# Nanobody variants against a bacterial phosphoribosyl-ATP pyrophosphatase

The starting design was a 119-residue nanobody (VHH) modelled against a largely helical, acidic surface of bacterial phosphoribosyl-ATP pyrophosphatase.

Target sequence: MNHKSRPLDSLEQTILSRKQSPSEKSYTTQLLTGGIEKIGGKIIEEAAEVVEAAGESGEEGRQHTICEAGDVLYHLLVLMAYRGVSLAEVEAELARRFGVSGLEEKASRER

Starting design: EVQLVESGGGVVQPGGSLRLSCAASGFTLSLYRMYWYRQAAGIERELIASIRRRRRRNYVDSVKGRFTISRDNSENTMYLQMNSLRAEDTGLYYCAAGRGSPLDIGDYWGQGTLVTVSS

Structure prediction before any mutation:
């Protein structure tokens, strides 16, 4: 199944673009310059915000959770790009954990 | 149209207090992170306080313990309570809002409100 312009794929490409073309005014550049300690601190901070948001009642709490989860995902993608890890590689690892590699299962279904 | 409008600036003596307001129109603040920036004459605009969508707050060292950022989502407004004001607090104060943009901190900016602490 081919997903055209999935938001996480687009976000990864934007982050990689900033890595290749640094700008002092770009938050992504500031994170990459700060390295693992800065990026990791933000991941932990945003994860705490997700947990707090999930504890809020009602639709407002649900919407806050969505927003904070997005921030966690963004910072995680920045750390991955810093370390040279792609989103596709992480997805392949998850697919392997389902007991069948994504490529092998797809090939067996298309034969 | 989306706007952020600051108010509450003015002239105050050292040691005094001011409360700045940042009212949003054209969008709802509840999903936004909010920020206060300060710009003194001849200096780059600096971030001095931030508040997350819920209530986690951050301050630069020069204002910690003197300034308090807060928000009232039902009034669609953010505040900055400034106590124990000093001459070096003089400047143009801007509010900003960002929905957690991965590329920039603030998606929207106010025009600024002037605070003068006269010695």
């Amino acid at each position: 199944m081919n997903h055209k312009s999935r938001p996480l794929d687009s976000l990864e490409q934007t982050i990689l673009s900033r890595k290749q073309s640094p700008s002092e005014k770009s938050y992504t550049t500031q994170l990459l310059t700060g390295g693992i300690e800065k990026i990791g601190g933000k991941i932990i901070e945003e994860a705490a915000e997700v947990v707090e948001a999930a504890g809020e009642s009602g639709e407002e709490g649900r919407q806050h959770t969505i927003c904070e989860a997005g921030d966690v995902l963004y910072h995680l993608l920045v750390l991955m790009a810093y370390r040279g890890v792609s989103l596709a590689e992480v997805e392949a690892e998850l697919a392997r954990r389902f007991g069948v590699s994504g490529l092998e299962e797809k090939a067996s279904r298309e034969r | 149209e989306v706007q952020l409008v600051e108010s509450g600036g003015g002239v105050v003596q050292p040691g005094g207090s001011l409360r700045l307001s940042c009212a949003a129109s054209g969008f709802t603040l509840s999903l936004y992170r909010m920020y206060w920036y300060r710009q003194a004459a001849g200096i780059e605009r600096e971030l001095i306080a931030s508040i997350r969508r819920r209530r986690r707050r951050n301050y630069v060292d020069s204002v910690k313990g003197r300034f308090t950022i807060s928000r009232d989502n039902s009034e669609n407004t953010m505040y900055l309570q400034m106590n124990s004001l000093r001459a070096e607090d003089t400047g143009l104060y801007y509010c900003a809002a960002g929905r957690g943009s991965p590329l920039d901190i603030g998606d929207y900016w106010g025009q600024g409100t002037l605070v003068t602490v006269s010695s």

Residues are numbered sequentially along each chain, not by an antibody scheme. Binder Arg33 in CDR1 and Arg52, Arg53, Arg54 and Arg56 in CDR2 formed salt bridges with target carboxylates between Glu45 and Asp71. Also in CDR1, the Ser30 backbone hydrogen-bonded to target His64, and Leu31 rested against target Gln63. In CDR3, Pro102 lay against target Leu11 and Tyr74, with a backbone hydrogen bond to Thr28.

All structures and outcomes described here came from computational prediction, and none from an assay. Each variant was compared with the parent sequence, meaning the best design up to that point.

## 1. N58K

Binder Asn58, in CDR2, only grazed target Glu45. The predicted effect of lysine was neutral, and the parent sequence was retained. Lys58 formed a salt bridge with Glu45 but also approached target Lys42, so attraction and repulsion may have cancelled.

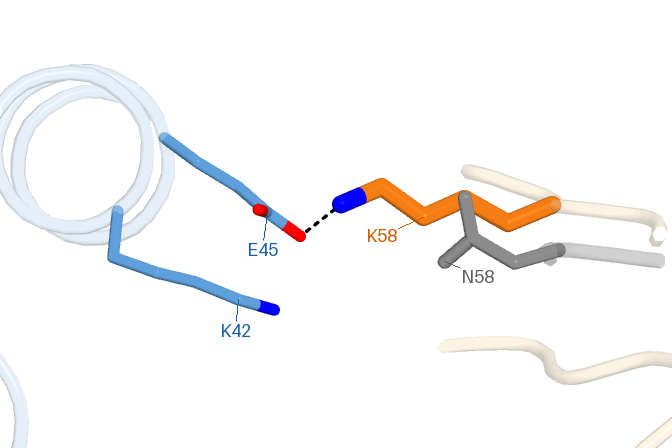
N58K, with the old side chain in gray, the new one in orange, and target Lys42 and Glu45 in blue. Throughout, dashed lines are the polar contacts of just the one model drawn; only those that persist from model to model count as bonds in the text.

## 2. R52Q and R54E

In CDR2, Arg52 had salt bridges to target Glu45 and Glu46, and Arg54 to target Glu56. The variant underperformed in silico and was dropped. It could not be placed reliably on the target. Loss of charge complementarity was a plausible cause, although the edits were not separated.

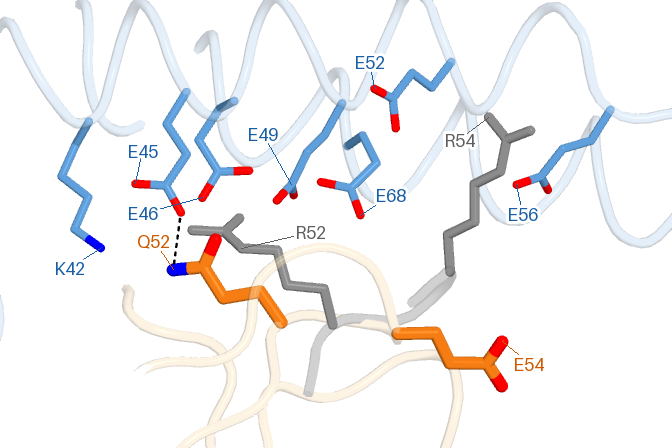
R52Q and R54E, with target residues including Glu45, Glu46 and Glu56.

## 3. R53E

Binder Arg53 lay against target Cys67 and paired with Glu68 and Asp71. Reversing its charge was expected to reduce affinity, and the edit was not kept. No dependable pose emerged, but a glutamate here would probably be repelled by the carboxylates that had attracted arginine.

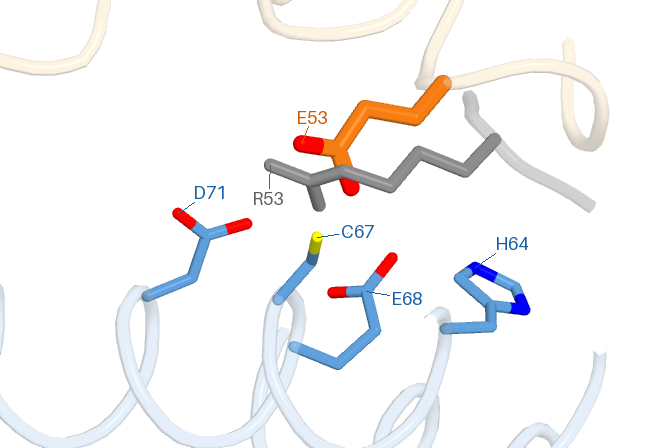
R53E beside target His64, Cys67, Glu68 and Asp71.

## 4. S101P and G106L

Neither Ser101 nor Gly106, both in CDR3, had a persistent target contact. The variant outperformed the starting design in silico and became the parent sequence. Pro101 packed against target Tyr27 and Tyr74, while Leu106 made no stable contact. Binder Asp104 also reached target Ser26 and the Tyr27 backbone. Proline may have stiffened the loop while offering the aromatic rings a nonpolar surface, but neither edit was tested alone.

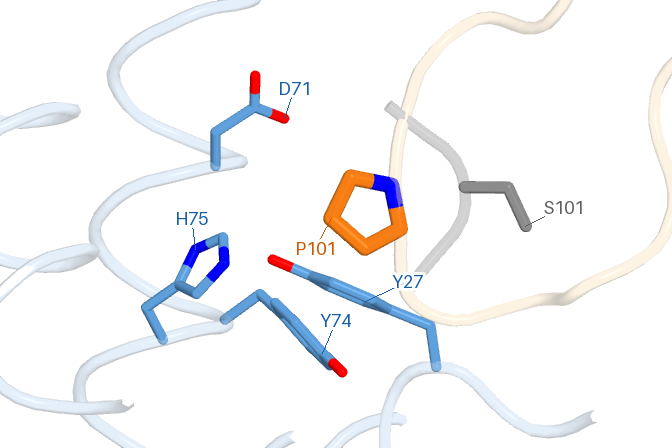
S101P among target Tyr27, Asp71, Tyr74 and His75.

## 5. L31G

Leu31 of CDR1 now touched target Gln63 and Cys67. With glycine there, the nanobody was far less likely to bind, by the model, so leucine stayed. The variant's placement was uncertain. Removing the side chain presumably sacrificed packing against the helix and may have loosened CDR1.

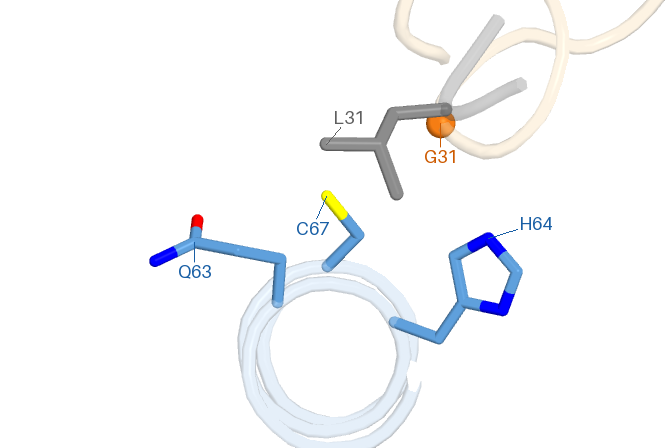
L31G near target Gln63, His64 and Cys67.

## 6. P102E

Binder Pro102 sat against target Leu11, Thr14 and Tyr74. Glutamate was expected to enhance affinity, and the edit was carried forward. Glu102 hydrogen-bonded to target Thr28 and kept the Tyr74 contact. Binder Pro101 gained packing with target His75, though Asp104 lost its bond to the target backbone. A side chain combining reach with a polar tip apparently suited this site.

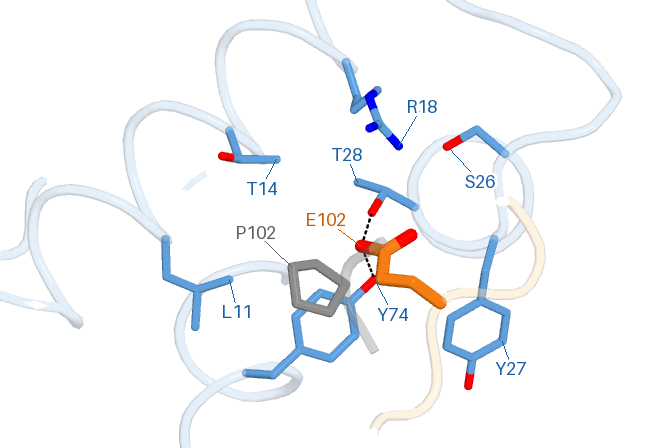
P102E, with target residues including Leu11, Thr14, Thr28 and Tyr74.

## 7. R55G

Arg55 in CDR2 had no consistent partner on the target. The predicted effect of glycine was negative, and the parent sequence stood. Gly55 also made no stable contact, but binder Arg54 shifted from target Glu60 toward Glu49 and Glu52. Greater loop flexibility or reduced positive charge may have been responsible.

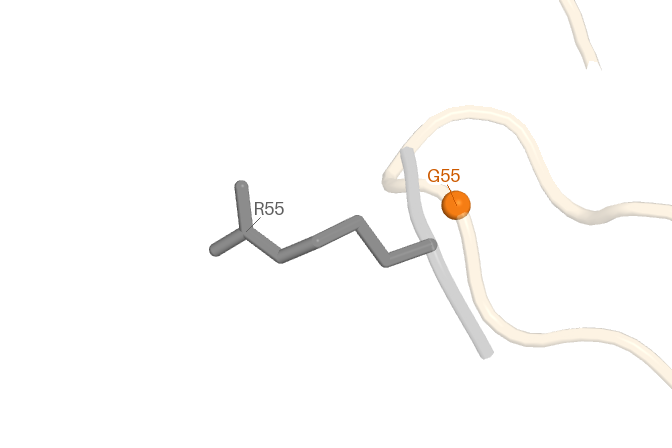
R55G, with no target residue near enough to be drawn.

## 8. R57T

Binder Arg57 likewise lacked a lasting target contact. The threonine variant underperformed in silico and was set aside. Thr57 found no partner, while binder Arg52 exchanged target Glu49 for Glu68 and binder Leu31 left target His64. Direct contacts did not explain the result; weaker long-range attraction to the acidic surface was one possibility.

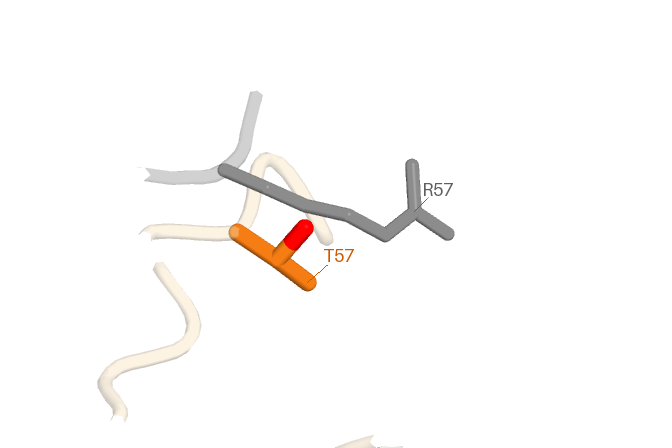
R57T, with no target residue within drawing distance.

## 9. D104H

Asp104 in CDR3 formed a salt bridge with target Arg18 and leaned on Ser26. Histidine was expected to reduce affinity sharply and was not adopted. His104 hydrogen-bonded to Arg18, but the salt bridge and the Ser26 packing disappeared. The bulkier ring may have fitted poorly beside this target loop.

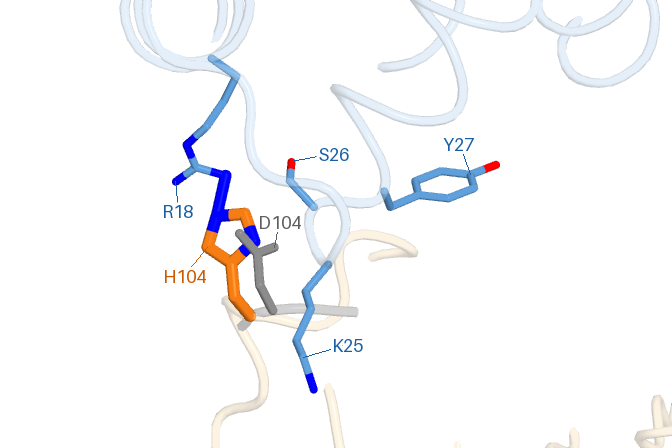
D104H beside target Arg18, Lys25, Ser26 and Tyr27.

## 10. R54H and E102Y

Binder Arg54 paired with target Glu56 and Glu60 and hydrogen-bonded to His64, while binder Glu102 engaged target Thr28 and Tyr74. Together the edits had a strongly negative predicted effect and were discarded. The model settled on no trustworthy arrangement. Polar interactions could have been lost at either site.

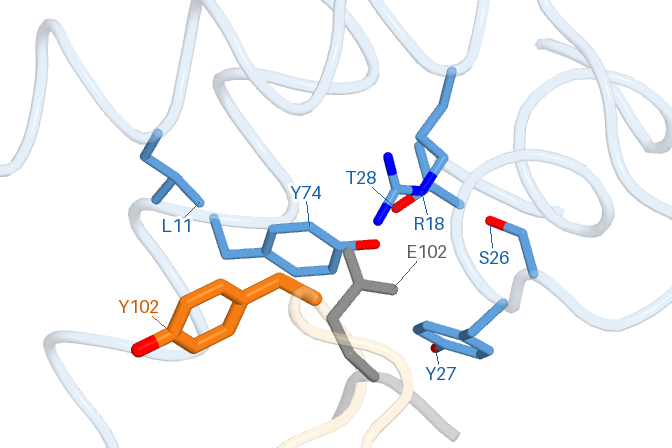
E102Y, with target residues including Tyr27, Thr28 and Tyr74.

## 11. R56N and P101Y

Binder Arg56 formed a salt bridge with target Glu49, and Pro101 nestled among target Tyr27, Tyr74 and His75. By the model, this variant was less likely to bind, leaving the parent sequence unchanged. Asn56 merely brushed target Glu45 and Glu49, and Tyr101 lay against target Asp71 and Tyr74. The missing salt bridge, the altered CDR3 packing or both could have contributed.

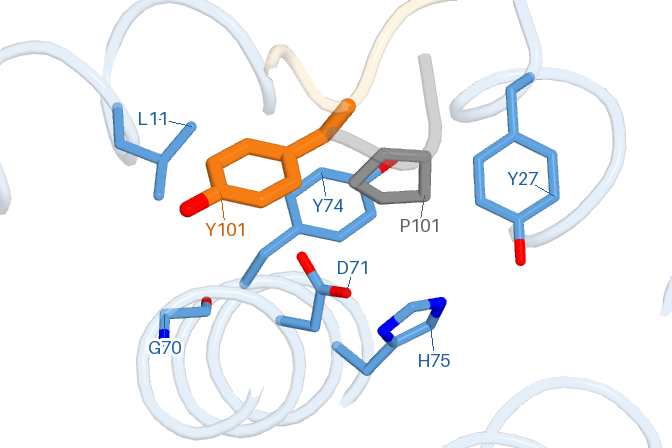
P101Y, with target residues including Tyr27, Asp71, Tyr74 and His75.

## 12. D104E

This edit added a methylene to binder Asp104, which contacted target Arg18 and Ser26. The variant underperformed severely in silico, so aspartate remained. Glu104 preserved the Arg18 salt bridge but, like histidine, lost the Ser26 packing, and CDR1 and CDR2 contacts shifted. Charge alone was evidently insufficient, suggesting that the short side chain mattered.

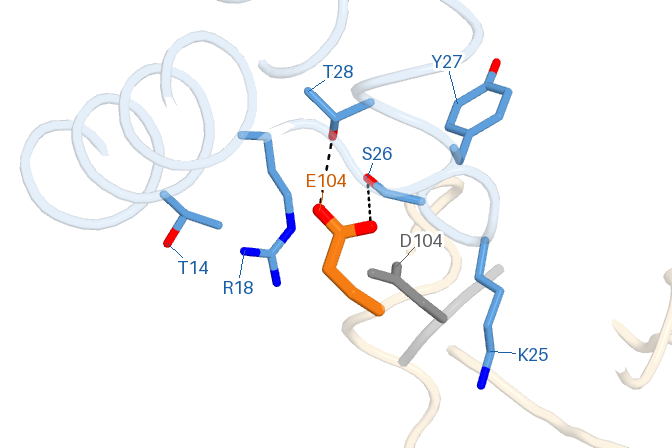
D104E, with target residues including Arg18, Ser26 and Tyr27.

## 13. R56S and P101I

The edits replaced binder Arg56, the partner of target Glu49, and binder Pro101, next to target Tyr27, Tyr74 and His75. A large reduction in affinity was expected, and neither was kept. Without a reliable pose, the cause remained uncertain. As in variant 11, a positive charge and a backbone constraint had been removed together.

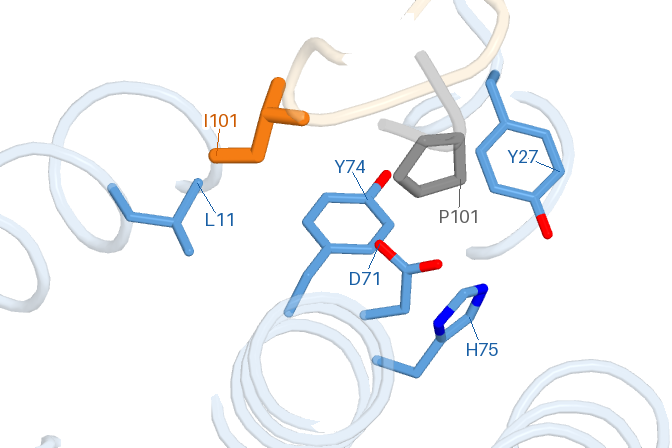
P101I laid onto the parent's pose, near target residues including Tyr27, Tyr74 and His75.

## 14. R52K

Binder Arg52 bridged to target Glu45, Glu46 and Glu49, close to the like charge of Lys42. Lysine had a negative predicted effect and was not taken forward. Lys52 held Glu46 and Glu49 but lost Glu45, and packing by binder Leu31 and Arg53 diminished. Arginine's broad guanidinium group probably spanned the acidic cluster better than a compact ammonium group could.

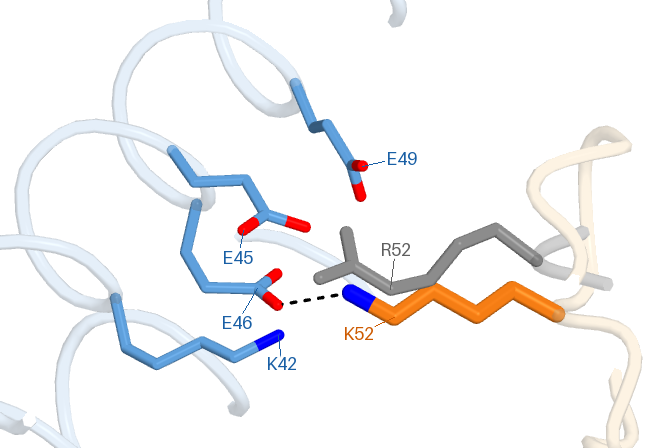
R52K among target Lys42, Glu45, Glu46 and Glu49.

## 15. S30G and R54Y

Ser30 in CDR1 made only marginal contact with target Glu60, whereas binder Arg54 engaged target Glu56, Glu60 and His64. The model rated the variant much less likely to bind, and it was dropped. Its binding position was unresolved. Tyrosine could not replace arginine's salt bridges, though a contribution from Gly30 could not be excluded.

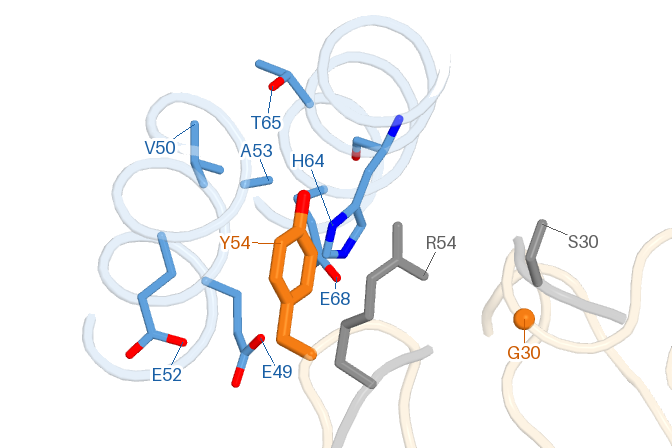
R54Y and S30G laid onto the parent's pose, near target residues including Glu49, Glu52 and His64.

## 16. R54I and P101G

Binder Arg54 tied CDR2 to target Glu56, Glu60 and His64, and binder Pro101 met target Tyr27, Tyr74 and His75. In silico, the variant underperformed by a wide margin and was rejected. Ile54 packed against target Glu52, Ala53 and Glu56, Gly101 scarcely reached target Asp71 and Tyr74, and binder Leu31 lost its helix contacts. Losses of charge pairing and packing may have compounded each other.

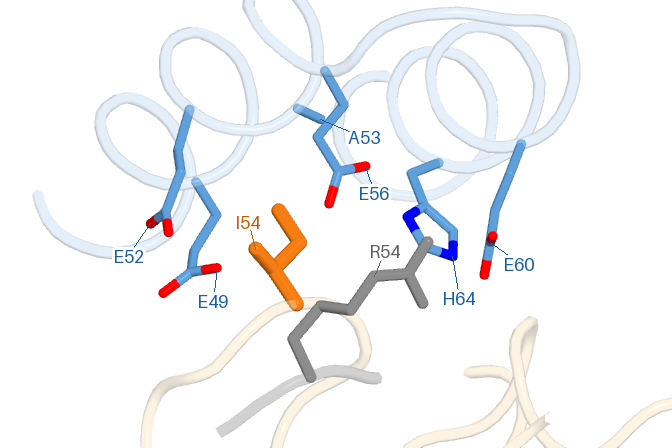
R54I, with target residues including Glu52, Ala53, Glu56 and Glu60.

## 17. G100E

Gly100 in CDR3 lay just within reach of target Asp71. The predicted effect of glutamate was strongly negative, so glycine was retained. No convincing complex was obtained. The new side chain may have been repelled by Asp71, crowded the interface or disturbed a backbone conformation that favored glycine.

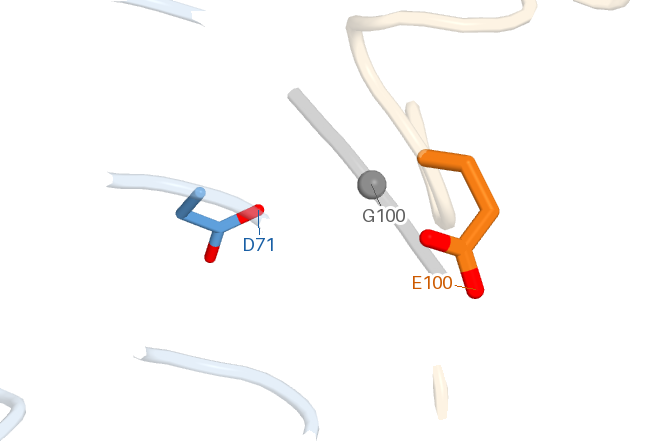
G100E next to target Asp71.

## 18. R53E and I105L

Binder Arg53 packed against target His64 and Cys67 and paired with Glu68 and Asp71, while Ile105 in CDR3 had no regular contact. The combination was expected to reduce affinity greatly and was discarded. Its contacts could not be assigned with confidence. Because R53E alone had been unfavorable in variant 3, charge reversal was the likelier cause.

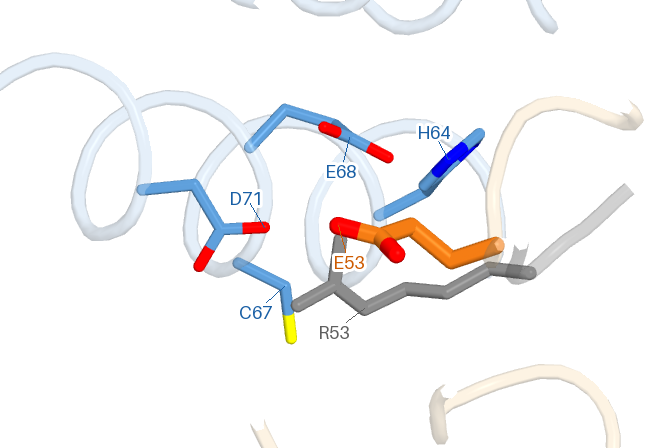
R53E laid onto the parent's pose, beside target His64, Cys67, Glu68 and Asp71.

## 19. L103A

Leu103 in CDR3 rested on target Tyr27. The alanine variant was more likely to bind, by the model, and the edit was kept. Ala103 hardly touched Tyr27, but binder Glu102 now packed against that residue, and binder Asp104 gained contact with target Lys25 and a hydrogen bond to the Tyr27 backbone. Binder Pro101 lost Tyr27, and Asp104 lost its salt bridge to target Arg18. The smaller side chain may have let its neighbours settle against the target loop.

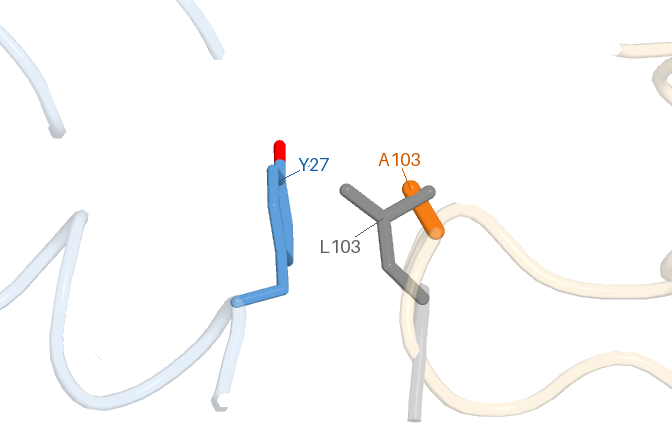
L103A next to target Tyr27.

## Final design

The best design, variant 19, carried S101P, P102E, L103A and G106L, all in CDR3. It far outperformed the starting design in silico, and its interface was predicted with moderate confidence.

Final sequence: EVQLVESGGGVVQPGGSLRLSCAASGFTLSLYRMYWYRQAAGIERELIASIRRRRRRNYVDSVKGRFTISRDNSENTMYLQMNSLRAEDTGLYYCAAGRGPEADILDYWGQGTLVTVSS

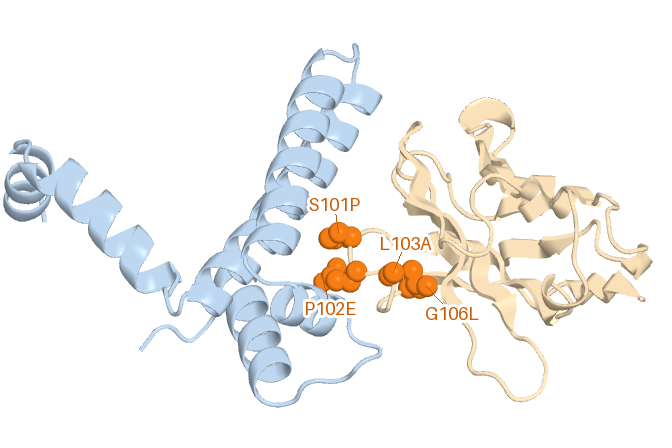
The final complex, with the target in pale blue, the binder in pale orange and side chains that differ from the start as orange spheres.

## What the predictions favored

Against the target's acidic surface, the predictions favored arginine at binder positions 52, 53, 54 and 56, alongside the unedited Arg33. The evidence was most direct at 53, and at 52, where even lysine fell short; positions 54 and 56 were changed only in combination. Arg55 and Arg57 were also preferred despite lacking stable contacts, whereas an added lysine near target Lys42 brought no benefit. Binder Leu31 supplied nonpolar packing against target Gln63, His64 and Cys67.

In CDR3, the predictions favored a close fit to the target's Lys25 to Tyr27 segment and Tyr74: glycine at 100, proline at 101 (never edited alone), glutamate at 102, a small alanine at 103 and a short, acidic aspartate at 104. They argued against acidic residues facing target Asp71, removing CDR2 arginines, stripping the side chain from binder position 31 and enlarging the one at 104.